A helix whose face mixes small alanines and larger hydrophobic side chains with charged and amide groups poses a double problem: a binder must cover the nonpolar surface without leaving the polar groups short of partners. The target here, a YARHG domain-containing protein from Hyphomicrobiales, presented such a helix to a minibinder of 93 residues. All structures and outcomes below were computed rather than measured, and real binding may differ.

Target sequence: MRAVPFILAIATVTFPVATAQAQSCGQLWYQRNAIYAEAGYCFKTARARAEFGANCFSPYGRLTPRQQALVNAIQEQEDLRGCPR

Starting binder sequence: SIVSAHEAFIEKAEELIKKPEVSDEEVEELYKLFADFVKAINDAGPPTEQQFNAASSAVDLLFLIGFGIDDQAAKAALLSKNKAFLEEFKRQA

Predicted starting complex, target first:
Amino acid sequence: MRAVPFILAIATVTFPVATAQAQSCGQLWYQRNAIYAEAGYCFKTARARAEFGANCFSPYGRLTPRQQALVNAIQEQEDLRGCPR
Amino acid sequence: SIVSAHEAFIEKAEELIKKPEVSDEEVEELYKLFADFVKAINDAGPPTEQQFNAASSAVDLLFLIGFGIDDQAAKAALLSKNKAFLEEFKRQA
């Protein structure tokens, strides 16, 4: 049988979400990029590669409609908070 | 308005947390209602601290639903928190 996909990234996302506290710019950055990582994105910056690794795979960051909606919501929250880009 | 957009988002979220599975289309619909709520906040001027916190609570609930997290206690708590913000916004209106 194939190994069950590692859920650690989902667990870390749910951990910040489970708090009643507003998320920081760093937490929002992590959650947004965790979605791209799940989609096989090829990260180039040192920060993103340190957090998510250098491996990438199909579909190389092409998001499903569900993933795109969640990324869009995170970006709206980043913009509302005035997070640096 | 902030109240009407927030209420629409909360009503949809409450519907979706009762379902065993939520489709991609339903998550997209919930996001659009969240985006309408954020737009209503921005249209009213610079966001207040309460509005930041309400938007944060709304996006947290959207995440639990969108990622398919099976934690009904967390969903209920976030729904209740969102309803508390809505009631306060109604009092201010």

In the starting model, the binder's second and third helices lay along the target from Arg66 to Arg81. Each trial made one or more substitutions in the template, meaning the best design up to that point.

## Trial 1: Position 35

With phenylalanine in place of Ala35, the binder's hold on the target was predicted to loosen. The alanine, on helix 2, had only grazed the target's Glu76. The variant could not be placed reliably on the target, so crowding by the ring remained only a possible explanation. The template kept alanine.

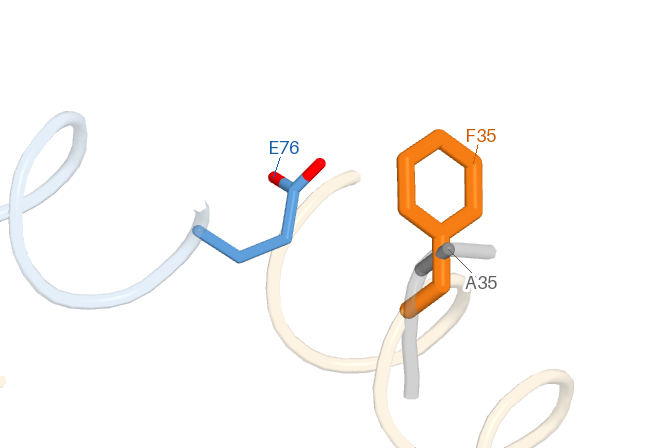
Phenylalanine in place of binder Ala35 near target Glu76, with the old side chain gray, the new one orange and the target blue. Dashes in these pictures mark polar contacts in a single prediction; the text follows the consensus of the predictions, so the two can differ.

## Trial 2: Position 31

Lysine in place of Tyr31 seemed unfavorable to predicted binding. From helix 2, the tyrosine had rested against target Ala69, Asn72 and Ala73 and hydrogen-bonded to Glu76. Lysine might have paired with that glutamate, but no dependable model of the complex emerged. Positive charge alone was apparently insufficient here, and tyrosine stayed.

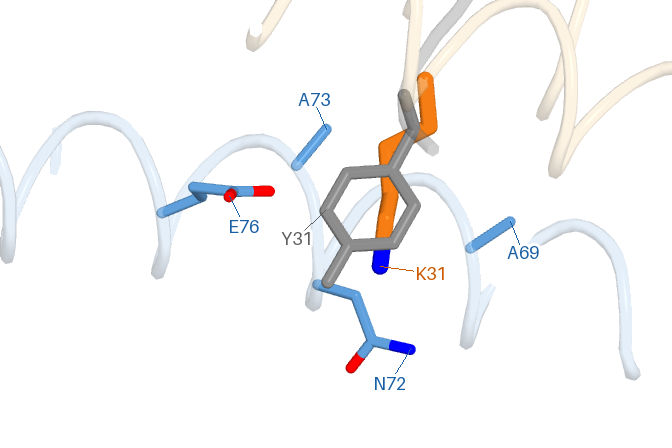
Lysine in place of binder Tyr31, with target Ala69, Asn72, Ala73 and Glu76.

## Trial 3: Position 59

Grafting leucine in place of Val59 greatly improved the template's predicted grip. Both side chains, on helix 3, packed against target Ala73 and Gln77, while binder Ser56 gained a hydrogen bond to target Gln23. Leucine reaches farther than valine and suits a helix better, so it may have filled the space over the small alanine more snugly. This variant became the template.

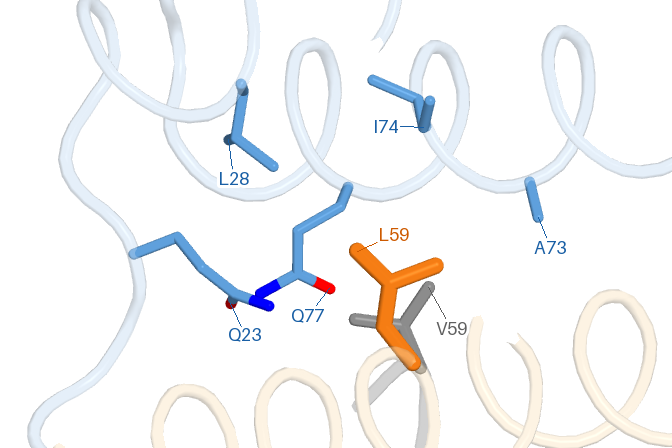
Leucine in place of binder Val59, with target Gln23, Ala73, Ile74 and Gln77.

## Trial 4: Position 52

Relative to the template, leucine in place of Phe52 strengthened the modelled association. This helix 3 position met target Leu80 and Arg81 both before and after, so the contacts did not explain the gain. Perhaps a smaller aliphatic group fitted those side chains more easily than a rigid ring. Leu52 was carried forward.

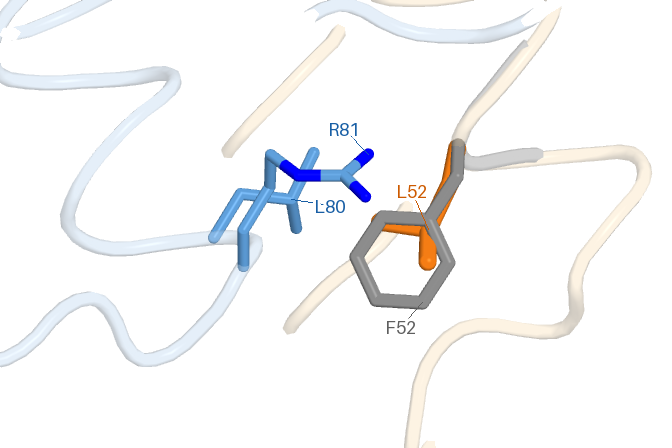
Leucine in place of binder Phe52 beside target Leu80 and Arg81, with the old binder superimposed on the new pose.

## Trial 5: Position 38

Once tyrosine stood in place of Val38, the binder's computed hold loosened sharply. Like the valine, it packed from helix 2 against target Glu76 and Leu80, and binder Tyr31 now leaned on that glutamate too. No lost contact accounted for the penalty, although the bulky ring may have strained a space suited to valine. The substitution was dropped.

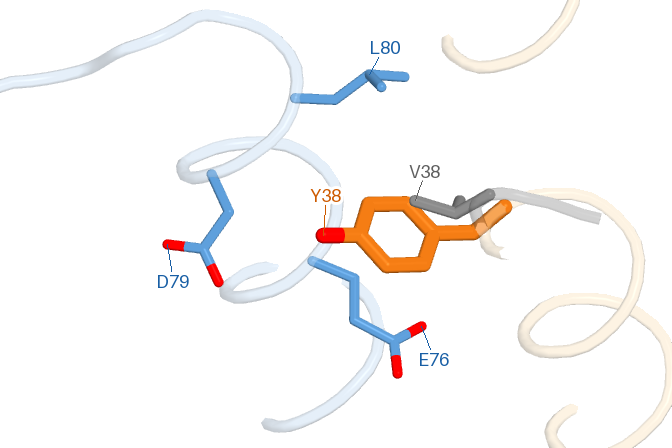
Tyrosine in place of binder Val38, with target Glu76, Asp79 and Leu80.

## Trial 6: Position 59

Asparagine in place of Leu59 appeared highly unfavorable to predicted binding. It still reached target Ala73 and Gln77, but binder Ser56 and Asp60 lost their hydrogen bonds to target Gln23, and new packing elsewhere did not compensate. Because asparagine is close to leucine in size, polarity was the likelier cause: burying an amide is costly unless new hydrogen bonds replace those to water. Leucine remained.

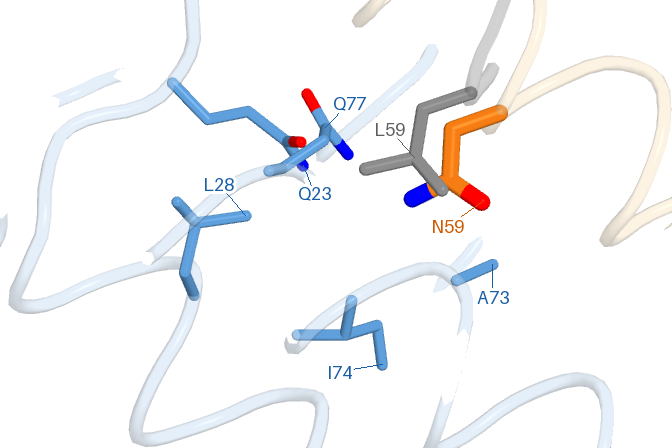
Asparagine in place of binder Leu59, with target Gln23, Ala73, Ile74 and Gln77.

## Trial 7: Positions 55, 63 and 65

Introducing glutamine in place of Ala55, leucine in place of Phe63 and methionine in place of Ile65 left the predicted grip about the same. All lay on helix 3. Gln55 formed a hydrogen bond to target Gln77, Leu63 kept the ring's contacts with target Leu70 and Ile74 but not Gln31, and Met65, like the isoleucine, only brushed target Arg66.

Meanwhile, target Leu80 lost packing from binder Val38, Pro47 and Leu52 and gained it from Asn42. Gains and losses may have cancelled, and the template was unchanged.

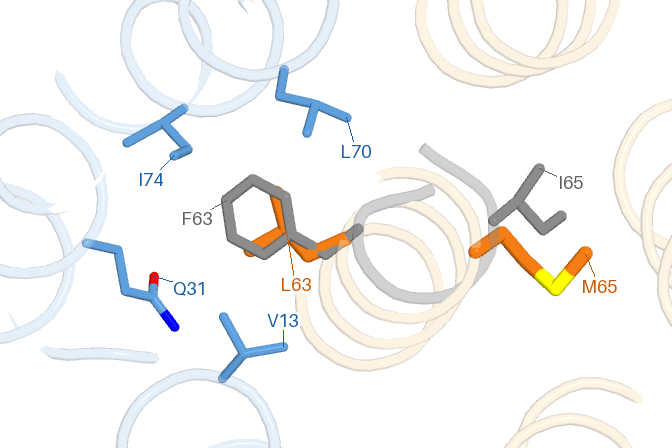
Leucine in place of binder Phe63 and methionine in place of Ile65, with target Val13, Gln31, Leu70 and Ile74.

## Trial 8: Positions 55, 56 and 67

Compared with the template, leucine in place of Ala55 together with tyrosines in place of Ser56 and Phe67 greatly weakened the modelled association. Of these helix 3 residues, Leu55 made little contact, and Tyr67 gave up target Ile35 while reaching Phe6 and hydrogen-bonding to Glu38. Tyr56 lay against target Leu28, abandoning the serine's hydrogen bonds to Gln23, and binder Asp60 lost its bond there too. Disruption at this target loop was a plausible cause, but no single substitution could be blamed. None was kept.

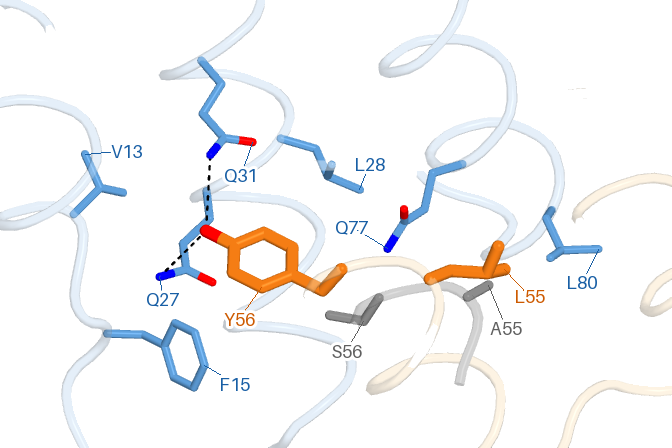
Tyrosine in place of binder Ser56 and leucine in place of Ala55, with target Leu28, Gln77 and Leu80.

## Trial 9: Position 69

With valine in place of Ile69, the binder's hold was expected to stay much as it was. Neither side chain at this loop position made lasting contact with the target, so shortening it probably cost little. The template retained isoleucine.

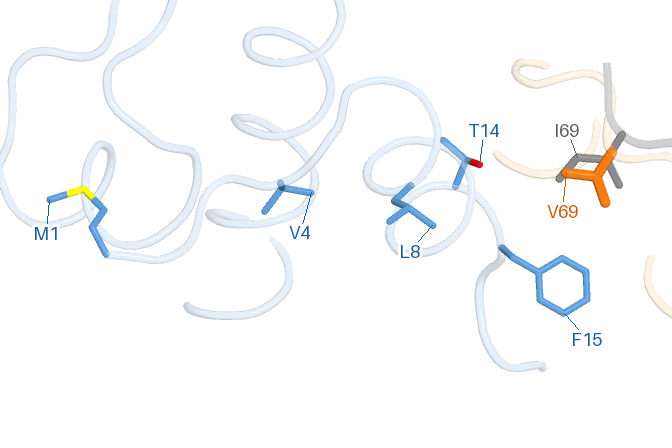
Valine in place of binder Ile69, with target Leu8, Thr14 and Phe15.

## Trial 10: Position 53

Serine in place of Asn53 seemed inconsequential for predicted binding. The asparagine, on helix 3, had only skimmed target Gln21 and Ala22, and the shorter serine had no consistent partner. There was apparently little to lose, and the substitution was not adopted.

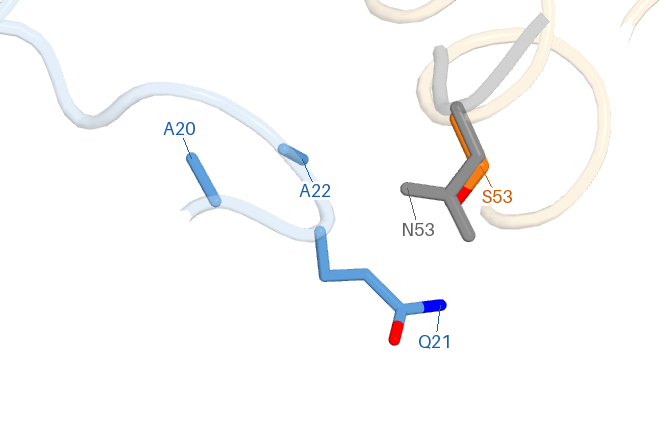
Serine in place of binder Asn53, with target Ala20, Gln21 and Ala22.

## Trial 11: Position 28

Grafting phenylalanine in place of Glu28 left the computed grip essentially unchanged. The glutamate, on helix 2, had made glancing contact with target Pro65, Arg66 and Ala69. The ring settled on that alanine, but binder Tyr31 lost its hydrogen bond to target Glu76, possibly offsetting the added packing. Glutamate stayed.

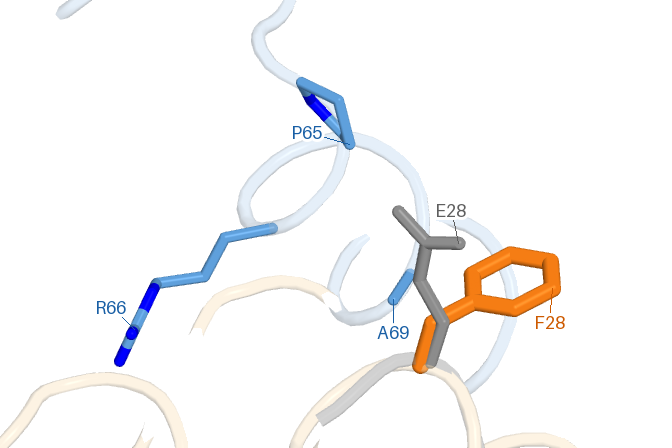
Phenylalanine in place of binder Glu28, with target Pro65, Arg66 and Ala69.

## Trial 12: Position 31

Relative to the template, threonine in place of Tyr31 weakened the predicted association. It kept contact with target Ala69 but lost Asn72, Ala73 and the hydrogen bond to Glu76. Threonine was probably too short to span this stretch of helix, and a new bond from binder Ser56 to target Gln77 did not make up the difference. The variant was set aside.

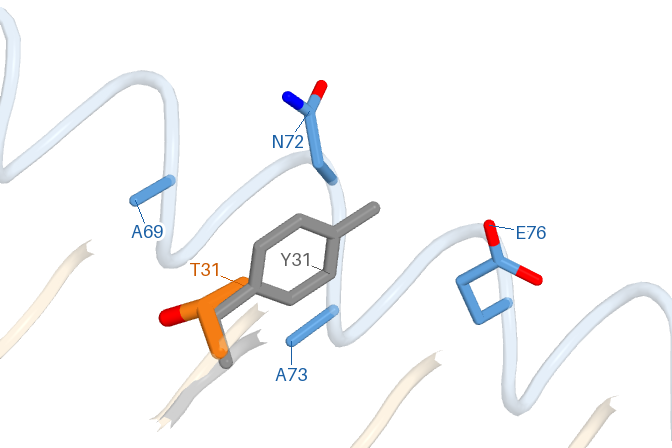
Threonine in place of binder Tyr31, with target Ala69, Asn72, Ala73 and Glu76.

## Trial 13: Position 34

When methionine stood in place of Phe34, the modelled hold loosened. Either residue packed from helix 2 against target Ala73, but contacts shifted elsewhere. Although new ones formed with target Glu76 and Gln77, binder Leu52 parted from target Arg81, and binder Ser56 lost a hydrogen bond to target Gln23. Methionine may have altered how the helices sat on the target, and it was not retained.

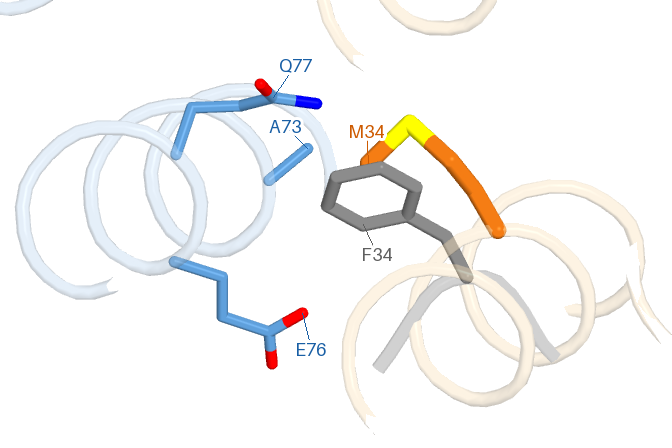
Methionine in place of binder Phe34, with target Ala73, Glu76 and Gln77.

## Trial 14: Position 31

Arginine in place of Tyr31 appeared favorable to predicted binding. It preserved the packing against target Ala69, Asn72 and Ala73 and replaced the hydrogen bond to Glu76 with a salt bridge. Threonine had lacked the reach, and lysine, tried on an earlier template, had offered charge without a flat group. Arginine's combination of length, charge and a planar guanidinium group probably made the difference. This variant became the template.

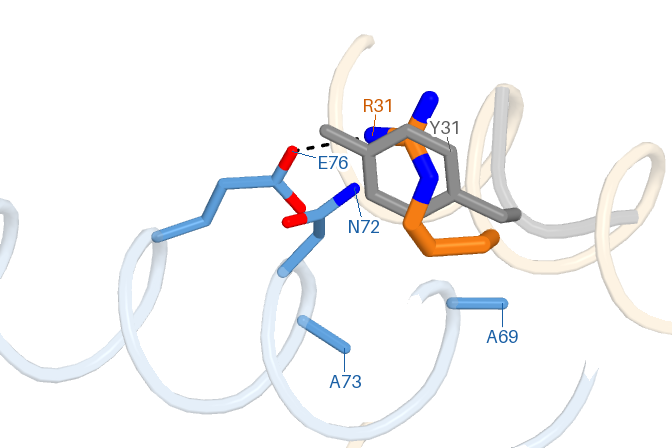
Arginine in place of binder Tyr31, with target Ala69, Asn72, Ala73 and Glu76.

## Trial 15: Positions 31, 56 and 63

Putting tyrosine in place of Arg31, asparagine in place of Ser56 and leucine in place of Phe63 left the predicted grip about the same. The salt bridge to target Glu76 reverted to a hydrogen bond, Asn56 lost the serine's bonds to target Gln21 and Gln23, and Leu63 fell short of target Gln31.

In return, the backbone of binder Leu52 bonded to target Gln77, while binder Leu59 and Leu62 met target Ile74 and Leu70, respectively. These gains may have balanced the losses, though the individual effects could not be separated. The template stood.

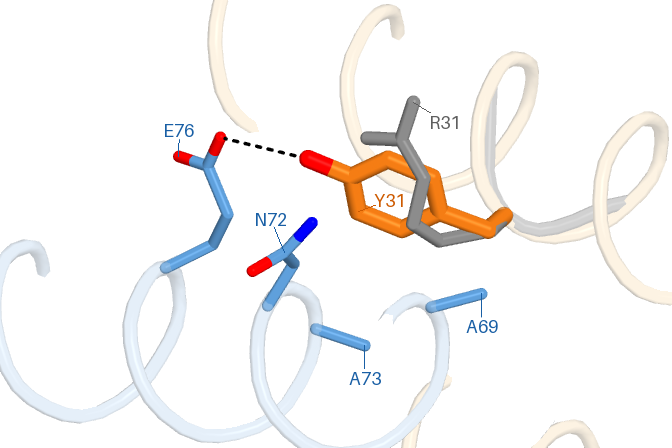
Tyrosine in place of binder Arg31 near target Ala69, Asn72, Ala73 and Glu76, with the old binder superimposed on the new pose.

## Trial 16: Position 60

Compared with the template, glutamine in place of Asp60 did not appreciably alter the computed association. This helix 3 position exchanged a hydrogen bond to target Gln23 for packing against target Thr14, apparently an even trade. Aspartate was kept.

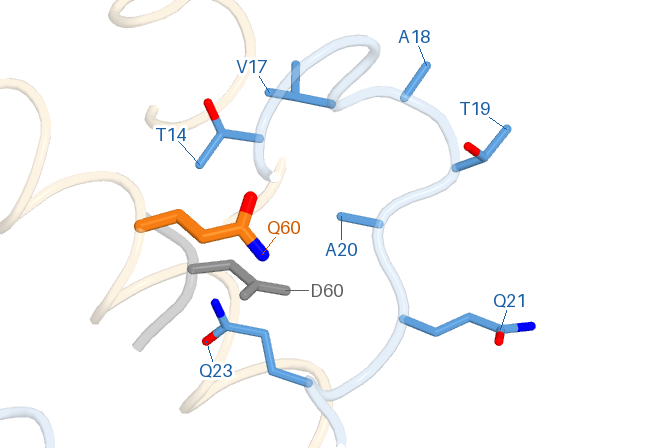
Glutamine in place of binder Asp60, with target Thr14, Gln21 and Gln23.

## Trial 17: Positions 34, 42 and 63

With leucine in place of Phe34, lysine in place of Asn42 and leucine in place of Phe63, the binder's hold was predicted to tighten. On helix 2, Leu34 only grazed target Ala73, where the ring had packed, whereas Lys42 lay against target Leu80, which asparagine had scarcely reached. Leu63 again kept target Leu70 and Ile74 and released Gln31.

Along helix 3, the backbone of Ala55 bonded to target Gln77, Leu59 reached target Ile74 and Asp60 met target Phe15. Elsewhere, binder Arg31 and Ile41 lost contact with target Asn72 and Leu80, respectively. Smaller side chains may have let helix 3 settle closer, but the credit belonged to the set, and all three substitutions were kept.

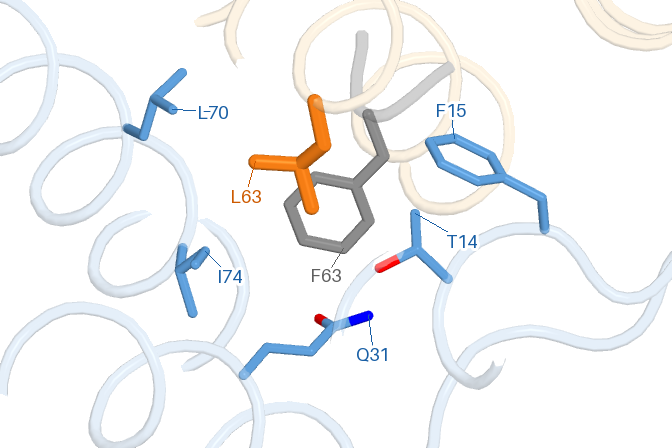
Leucine in place of binder Phe63, with target Phe15, Gln31, Leu70 and Ile74.

## The resulting design

The variant from trial 17 was the best overall, with predicted binding far better than that of the start. It differed from the starting binder by Arg31, Leu34, Lys42, Leu52, Leu59 and Leu63.

Final binder sequence: SIVSAHEAFIEKAEELIKKPEVSDEEVEELRKLLADFVKAIKDAGPPTEQQLNAASSALDLLLLIGFGIDDQAAKAALLSKNKAFLEEFKRQA

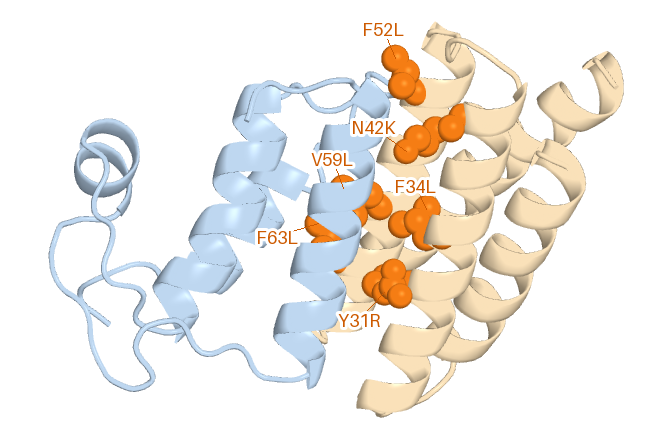
The final complex, with the target pale blue, the binder pale orange and the side chains that differ from the start as orange spheres.

The predictions favored aliphatic side chains of moderate size along the target helix: binder Leu59 over target Ala73, Ile74 and Gln77, binder Leu52 against target Leu80 and Arg81, and a compact valine at binder position 38. At position 31 they favored arginine, which covered the target's alanines while pairing with its Glu76. Binder Leu34, Lys42 and Leu63 were supported only as a group.

Around this center, binder Asp24 and nearby backbone groups held target Arg66, binder Phe67 covered target Ile35 and Leu70, and the small, polar Ser56 bonded to the target loop at Gln23. These contacts were not tested in isolation. Single substitutions at binder positions 28, 53, 60 and 69 made little difference. The choices to avoid, according to the predictions, were aromatic rings at 35 and 38, a polar amide at 59, lysine or threonine at 31, methionine at 34, and larger residues at 55, 56 and 67 together.